The target is a bacterial Sel1 repeat family protein.

Target sequence: MTRQDFNHLERTAKKLIGDGNVVDAIKIYLFMSDGDASLDAGYLGERLGICYEQLGDLHAAKYWYGRAVEENPEVRLEAAQAYERLSNVGIDHLV

Starting minibinder sequence: MPKRKLSDEELDQVVEELKAAAREAADEGMEEGSRLFTEEGQKIARRYGVAEAIDFKKLQVGGRRAWRKLRETIREWQRSQ

The two are predicted to dock like this:
Amino acid sequence: MTRQDFNHLERTAKKLIGDGNVVDAIKIYLFMSDGDASLDAGYLGERLGICYEQLGDLHAAKYWYGRAVEENPEVRLEAAQAYERLSNVGIDHLV
Amino acid sequence: MPKRKLSDEELDQVVEELKAAAREAADEGMEEGSRLFTEEGQKIARRYGVAEAIDFKKLQVGGRRAWRKLRETIREWQRSQ
Repeated sequence: MTRQDFNHLERTAKKLIGDGNVVDAIKIYLFMSDGDASLDAGYLGERLGICYEQLGDLHAAKYWYGRAVEENPEVRLEAAQAYERLSNVGIDHLV
Repeated sequence: MPKRKLSDEELDQVVEELKAAAREAADEGMEEGSRLFTEEGQKIARRYGVAEAIDFKKLQVGGRRAWRKLRETIREWQRSQ
């Protein structure tokens, strides 16, 4: 996937979020993340974490914030803070 | 401006300033974030005389691995000058 393709998909995802369609934005970010193991230096993990948290899926949100930090711990400080804010998620038997 | 080798402390400082610039750009989308980081990162690196050592686009997209190598990348470039 080219950088131009990534930029177009990102603009589309941001427009969908602005329109209130977080579910379709997640689909786009997941598609982009499947083509980029680094998650664009963790950017996509941060975006997915925010989207899932907005939907109330805190297990998915915590997972993606964690991936963002793994890929770029020096830069993704907000994702790290969000990951720690969700520190009790996944303690119960569901994880 | 004279080309001089950075001390270990100056090298650590330039790396930390570049990290701070990347953090400031981290909330932006991929296009705007890249523009902001490259613009600020070039200003920082020019103050220390090491702008030619750094590929800012590669650093932005390289994540953990790129940031771990940055200090040595600058040091190797300095030896070649």

Every structure and outcome here was predicted by computation, with no affinity measurements behind any of them.

## Design 1: Val61 and Arg64

With serine in place of Val61 and lysine in place of Arg64, the binder was superior to the starting design by the score. Position 61, in its third helix, only grazed the target before and after. In the fourth helix, Lys64 kept arginine's hydrogen bonds to the backbone of target Glu70 and Glu71 and its packing against Pro73, and added packing against Glu71. Binder Met30 also reached target Leu44. Either replacement could have been responsible, and both were carried forward.

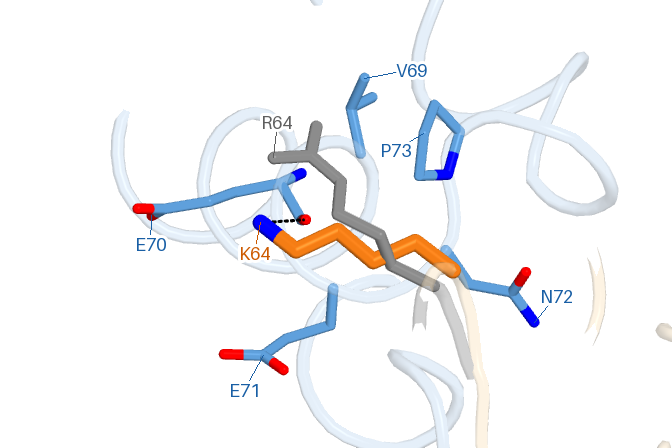
Lysine (orange) in place of binder Arg64 (gray), with target residues Val69 through Pro73 in blue. Dashes in these pictures mark polar contacts in a single prediction; some don't hold up in repeat predictions, and the text doesn't count them.

## Design 2: Met30

Glycine in place of Met30 was inferior by the score to the best design so far. From the binder's second helix, methionine had nestled among target Phe6, Glu10, Met32, Asp40, Tyr43 and Leu44. Glycine, having no side chain, only skimmed this patch. Binder Asp27 and Glu28 gained contacts with target Lys14, while binder Glu31 lost its salt bridge to target Arg11. The new polar contacts apparently could not make up for the losses.

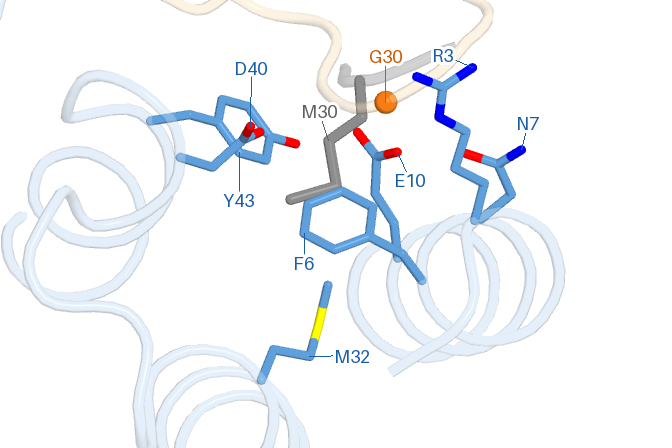
Glycine in place of binder Met30, with target residues including Phe6, Glu10, Asp40 and Tyr43.

## Design 3: Ala26 and Lys64

This design had glutamine in place of both Ala26 and Lys64, and the score rated it inferior to Design 1. In the binder's first helix, Gln26 hydrogen bonded to target Arg76, as alanine's backbone had. Gln64 kept the bonds to the target's backbone but no longer rested against Glu71. Removing a positive charge beside two target glutamates may have hurt, although the replacements were not tested separately.

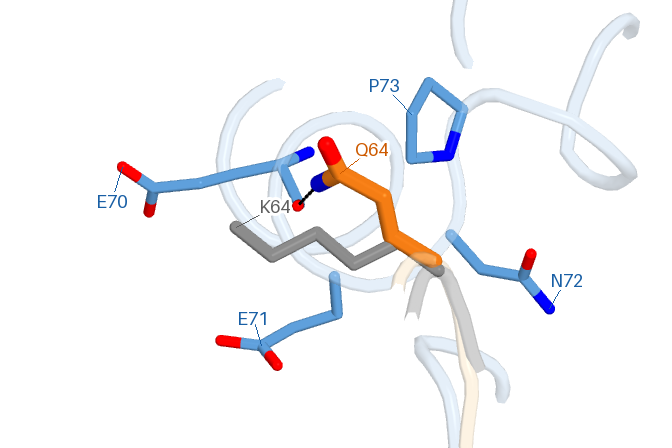
Glutamine in place of binder Lys64, beside target Glu70, Glu71, Asn72 and Pro73.

## Design 4: Arg23 and Glu28

Tyrosine in place of Arg23, together with aspartate in place of Glu28, proved far inferior to Design 1 by the score. Both positions lay in the binder's first helix. Arg23 had hydrogen bonded to the backbone of target Glu74 and lain against Val75 and Leu77, whereas Glu28 had only brushed target Lys14. That made the loss of arginine the likelier cause, but the variant could not be placed reliably on the target.

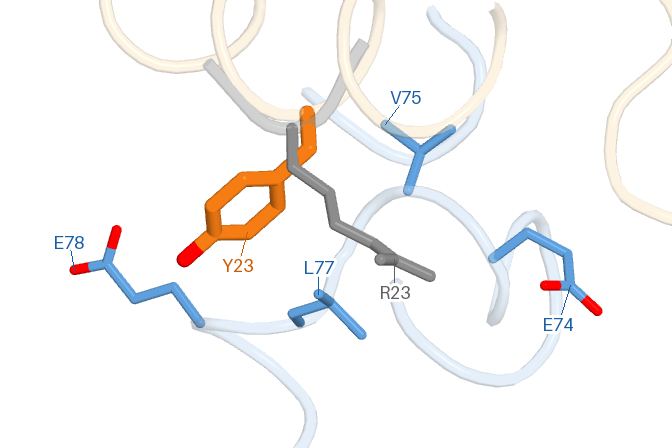
Tyrosine in place of binder Arg23, with target Glu74, Val75, Leu77 and Glu78.

## Design 5: Trp67

By the score, glutamate in place of Trp67 was far inferior to the best design so far. The tryptophan, in the binder's fourth helix, had covered target Val75. No dependable bound arrangement emerged for the variant. A plausible reason was that glutamate removed a broad nonpolar surface while bringing negative charge toward an already acidic target loop.

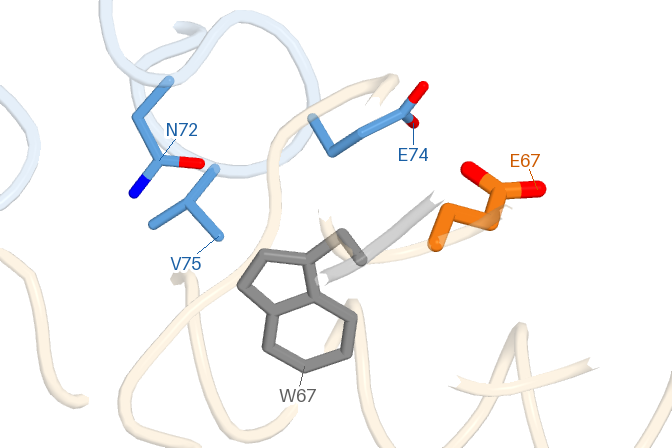
Glutamate in place of binder Trp67, laid onto the earlier design's pose beside target Asn72, Glu74 and Val75.

## Design 6: Arg23

Histidine in place of Arg23 left the binder far inferior to Design 1 by the score, and its position on the target was uncertain. Histidine is shorter than arginine and mostly uncharged, so it probably could not reach the backbone of target Glu74 while also lying along Val75 and Leu77. This time, changing position 23 alone was enough for a large loss.

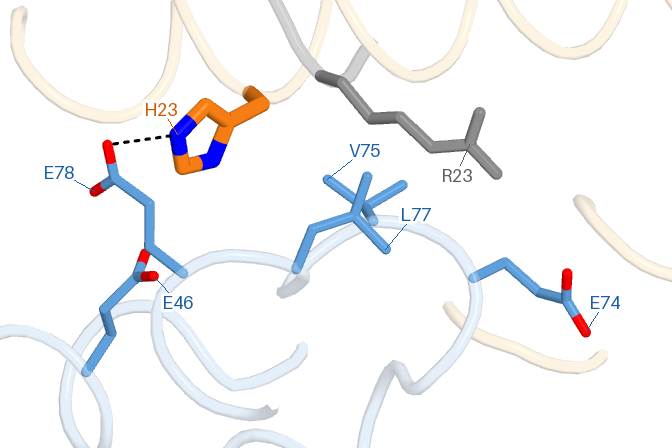
Histidine in place of binder Arg23, with target Glu46, Glu74, Val75, Leu77 and Glu78.

## Design 7: Met30 and Lys64

Combining glycine in place of Met30 with proline in place of Lys64 gave a design far inferior by the score to Design 1. The modelled complex was too uncertain to show new contacts. Glycine had already been costly alone. Proline, which lacks a backbone amide hydrogen, may have added to the damage by disrupting the main-chain hydrogen bond between binder position 64 and target Glu71.

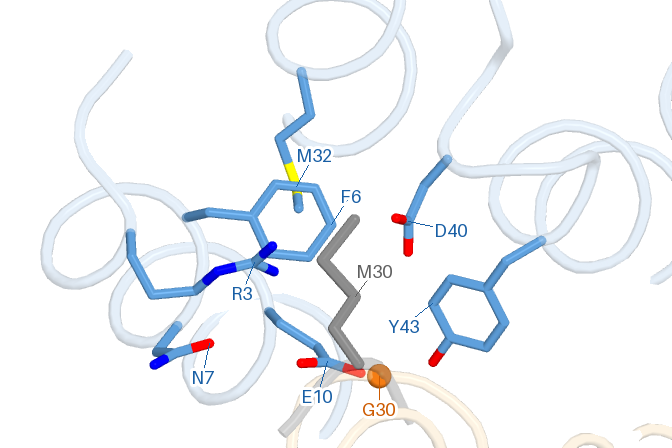
Glycine in place of binder Met30, shown with target residues including Phe6, Met32, Asp40 and Tyr43.

## Design 8: Lys19 and Glu31

Next came serine in place of Lys19 and tyrosine in place of Glu31, a pair far inferior by the score to the best design so far. Binder Lys19 had formed a salt bridge with target Glu74, and binder Glu31 another with target Arg11. Neutral side chains could preserve neither, which may explain why no convincing complex was predicted. Each replacement's share remained unknown.

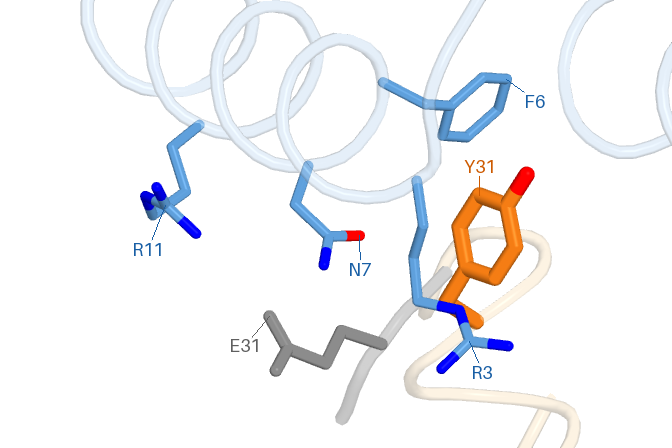
Tyrosine in place of binder Glu31, with target Arg3, Phe6, Asn7 and Arg11.

## Design 9: Ala22 and Ala26

With tyrosine in place of both Ala22 and Ala26, the binder was far inferior to Design 1 by the score. Ala22 had sat against target Val75, and the backbone of Ala26 had bonded to target Arg76. The binder now docked differently, its tyrosines meeting target His59, Gly90, Ile91 and Leu94. The original, close-fitting site probably lacked room for one or both rings.

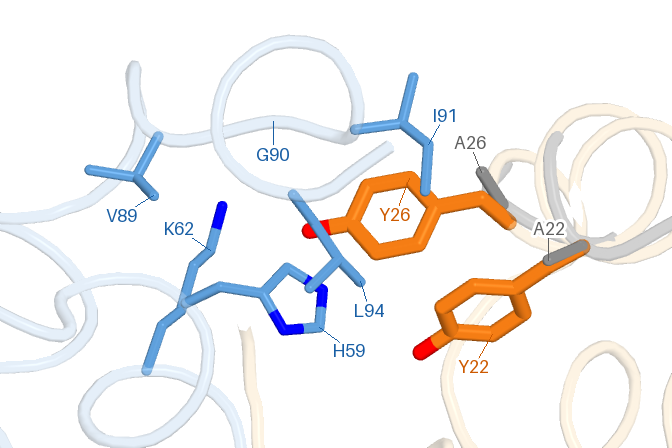
Tyrosines in place of binder Ala22 and Ala26, with the old binder laid onto the new pose near target His59, Gly90, Ile91 and Leu94.

## Design 10: Lys64

The score judged histidine in place of Lys64 inferior to Design 1. His64 kept the main-chain bond to target Glu71 and the contact with Pro73, but traded the Glu70 bond and Glu71 packing for contacts with Glu74. Meanwhile, binder Lys19 lost its salt bridge to that same Glu74, and binder Ala26 lost its bond to target Arg76. The new contacts seemed to come at the expense of more useful ones.

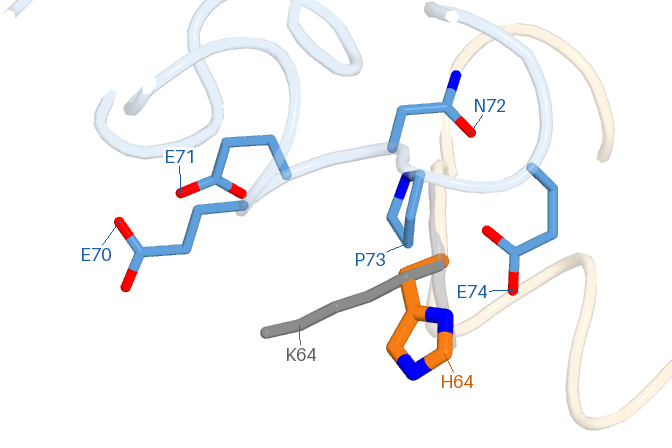
Histidine in place of binder Lys64, alongside target residues Glu70 through Glu74.

## Design 11: Lys64

Tyrosine in place of Lys64 was far inferior by the score to the best design so far. It still lay against target Glu71 and Pro73 and kept the main-chain bond, but the hydrogen bond to the Glu70 backbone disappeared, as did binder Met30's contact with target Leu44. A flexible, positive side chain likely suited this acidic spot better than a ring, though the contacts did not fully explain so large a drop.

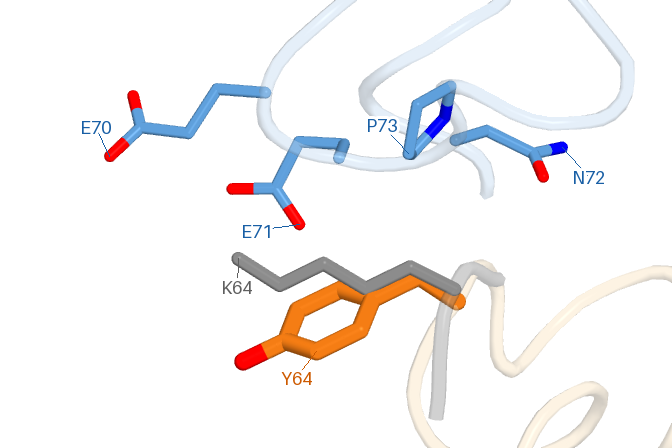
Tyrosine in place of binder Lys64, with target Glu70, Glu71, Asn72 and Pro73.

## Design 12: Glu31

Putting leucine in place of Glu31 made the binder inferior to Design 1 by the score. This second-helix position exchanged its salt bridge with target Arg11 for packing against Asn7, and neighboring binder Met30 lost touch with target Leu44. A nonpolar contact appeared to be a poor substitute for a charge pair on this polar stretch of the target.

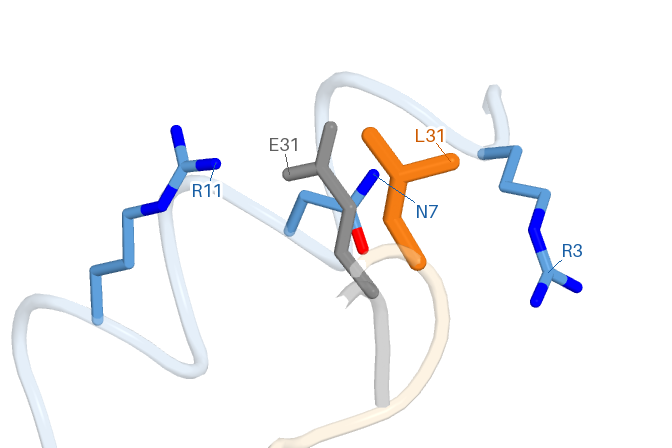
Leucine in place of binder Glu31, near target Arg3, Asn7 and Arg11.

## Design 13: Gln60

Phenylalanine in place of Gln60 was far superior to Design 1 by the score and was carried forward in the best design so far. The contacts offered no clear explanation, since both residues, in the binder's third helix, scarcely reached target Ala41. Elsewhere, binder Glu31 gained a backbone hydrogen bond to target Glu10, though their like charges drew closer. Binder Asp27 no longer sat near target Glu46, while binder Ala26 lost its bond to target Arg76 and Met30 its packing against target Glu10. The ring may have acted indirectly, through the binder's own fold.

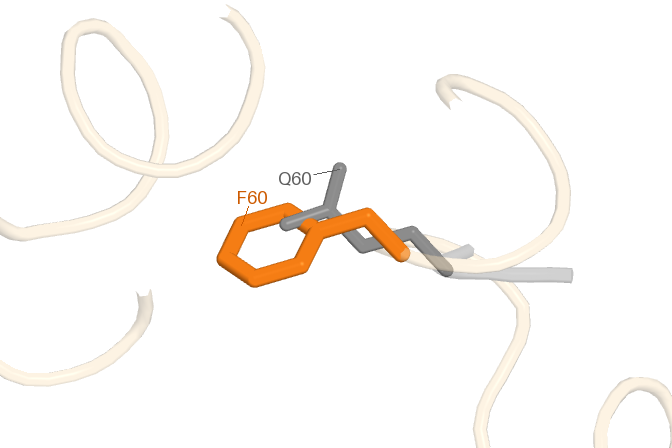
Phenylalanine in place of binder Gln60, with no target residue close enough to be drawn.

## Design 14: Glu31

Compared with Design 13, proline in place of Glu31 was far inferior by the score. The glutamate had touched target Asn7, made a backbone hydrogen bond to Glu10 and paired with Arg11. Proline removed the charge and may also have distorted the binder's second helix next to Met30, but there was no trustworthy model of the complex to check this against.

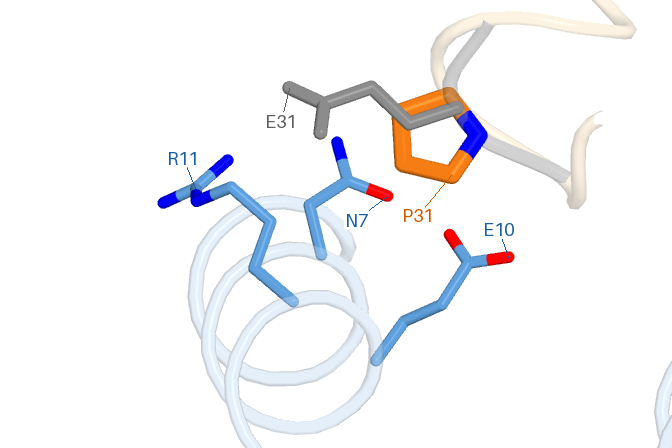
Proline in place of binder Glu31, laid onto the earlier design's pose with target Asn7, Glu10 and Arg11.

## Design 15: Met30 and Gln42

A design with glycine in place of Met30 and arginine in place of Gln42 came out far inferior to Design 13 by the score. Gly30 made a backbone hydrogen bond to target Asp40, but methionine's packing against Phe6, Asp40 and Tyr43 was gone, along with the backbone bonds from binder positions 30 and 31 to target Glu10. Position 42 had no consistent target contact in either form, so the glycine was the likelier cause.

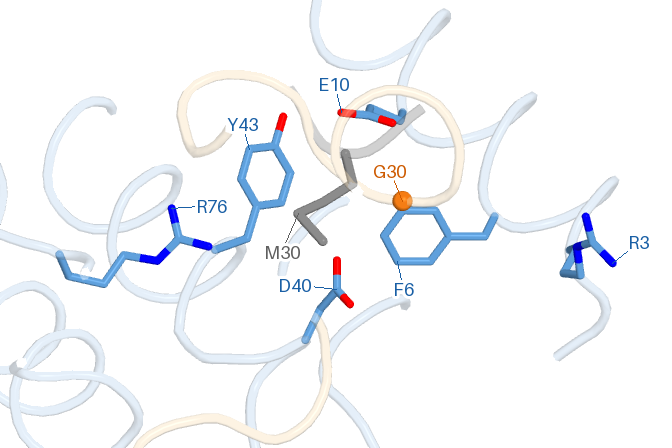
Glycine in place of binder Met30, with target residues including Phe6, Glu10, Asp40, Tyr43 and Arg76.

## Design 16: Trp67

Phenylalanine in place of Trp67 was, by the score, far inferior to the best design so far. The smaller ring still met target Val75 but no longer reached Glu74, and binder Ala22 lost its own contact with Val75. Being aromatic was evidently not enough here, and tryptophan's wider surface may have helped seat the target loop against two binder helices.

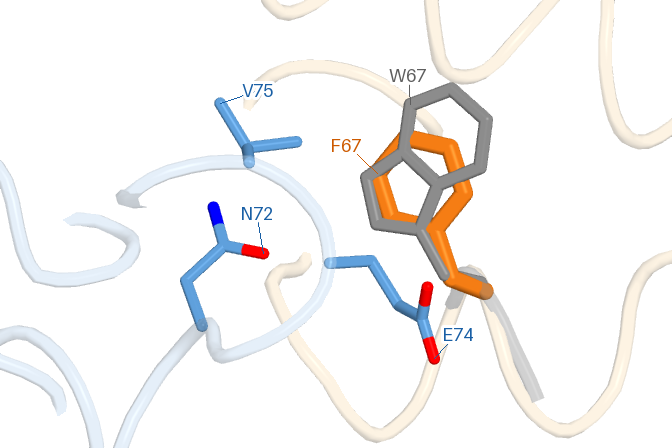
Phenylalanine in place of binder Trp67, beside target Asn72, Glu74 and Val75.

## Design 17: Arg23 and Lys64

Methionine in place of Arg23 and glutamine in place of Lys64 together were far inferior to Design 13 by the score. Met23 stayed against target Val75 but lost Leu77 and the bond to the Glu74 backbone. Gln64 gave up the bond to target Glu70 and the packing against Glu71. Losing two positive charges and their hydrogen bonds along an acidic surface probably mattered, though neither replacement could be singled out.

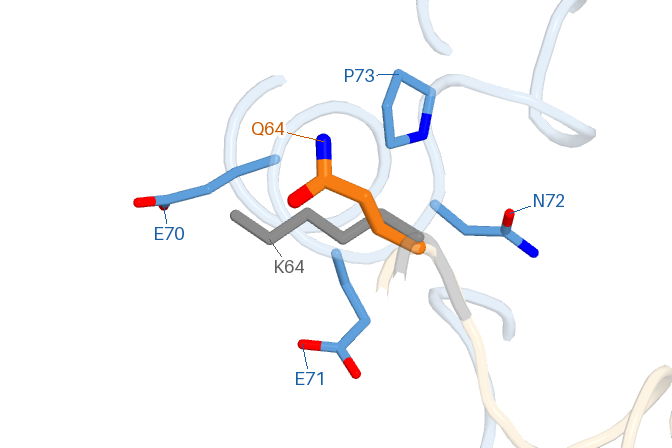
Glutamine in place of binder Lys64, shown with target residues Glu70 through Pro73.

## Design 18: Lys19 and Gly63

With arginine in place of Lys19 and asparagine in place of Gly63, the score rated the binder far inferior to Design 13. Arg19 kept the salt bridge to target Glu74 but lost lysine's packing there, and binder Arg68 gained a bridge to the same residue. Asn63 pressed against target Ala41, which glycine had only grazed. These modest changes did not readily explain the drop. Possibly the binder's loop needed glycine's backbone freedom.

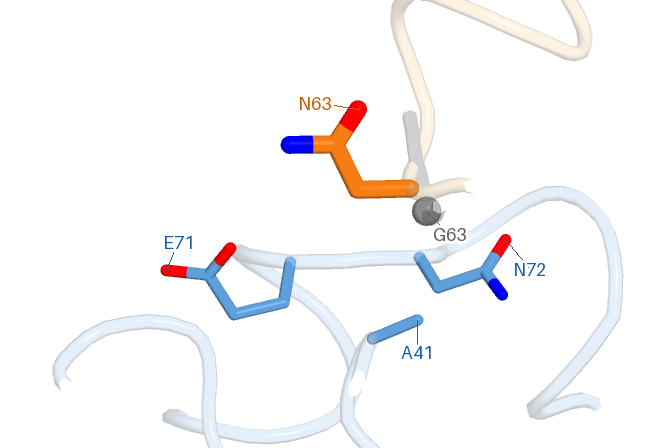
Asparagine in place of binder Gly63, with target Ala41, Glu71 and Asn72.

## What this target wants from a binder

The best design overall was Design 13, far superior to the start by the score and with a confidently predicted interface. It carried phenylalanine in place of Gln60, serine in place of Val61 and lysine in place of Arg64.

Final binder sequence: MPKRKLSDEELDQVVEELKAAAREAADEGMEEGSRLFTEEGQKIARRYGVAEAIDFKKLFSGGKRAWRKLRETIREWQRSQ

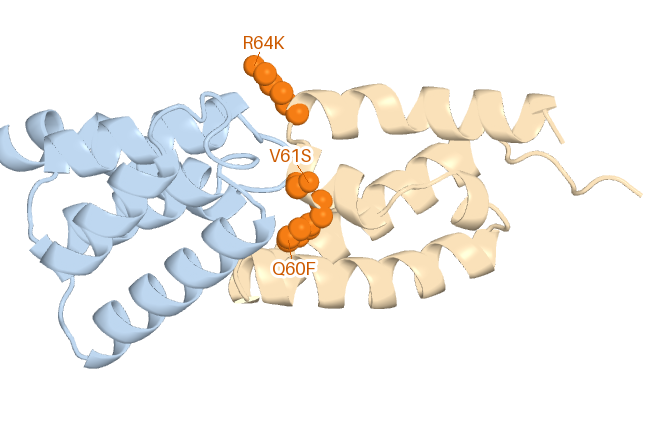
The whole final complex, with the target in pale blue, the binder in pale orange and the side chains that differ from the start as orange spheres.

The predictions favored a binder that held two regions of the target. Along the acidic stretch from target Glu70 to Glu78, they preferred long, positive binder side chains that both packed and made polar contacts: Lys19 paired with Glu74, Arg23 bonded to the Glu74 backbone, and Lys64 bonded to the backbone of Glu70 and Glu71. Target Val75 was best enclosed by the binder's broad Trp67, small Ala22 and Arg23.

In the second region, they favored binder Met30's flexible, nonpolar side chain against target Phe6, Asp40 and Tyr43, with a negative Glu31 beside it to pair with target Arg11. They also strongly favored phenylalanine at binder position 60, despite its minimal contact with the target.

The predictions argued against trimming Met30 or Trp67, putting rings or neutral residues at binder positions 23 and 64, and removing the charge at 31. Designs with proline at 31 or 64, bulky rings at both 22 and 26, or Arg19 combined with Asn63 also fared poorly. A new contact seldom paid off when it displaced one that already matched the target in shape and charge.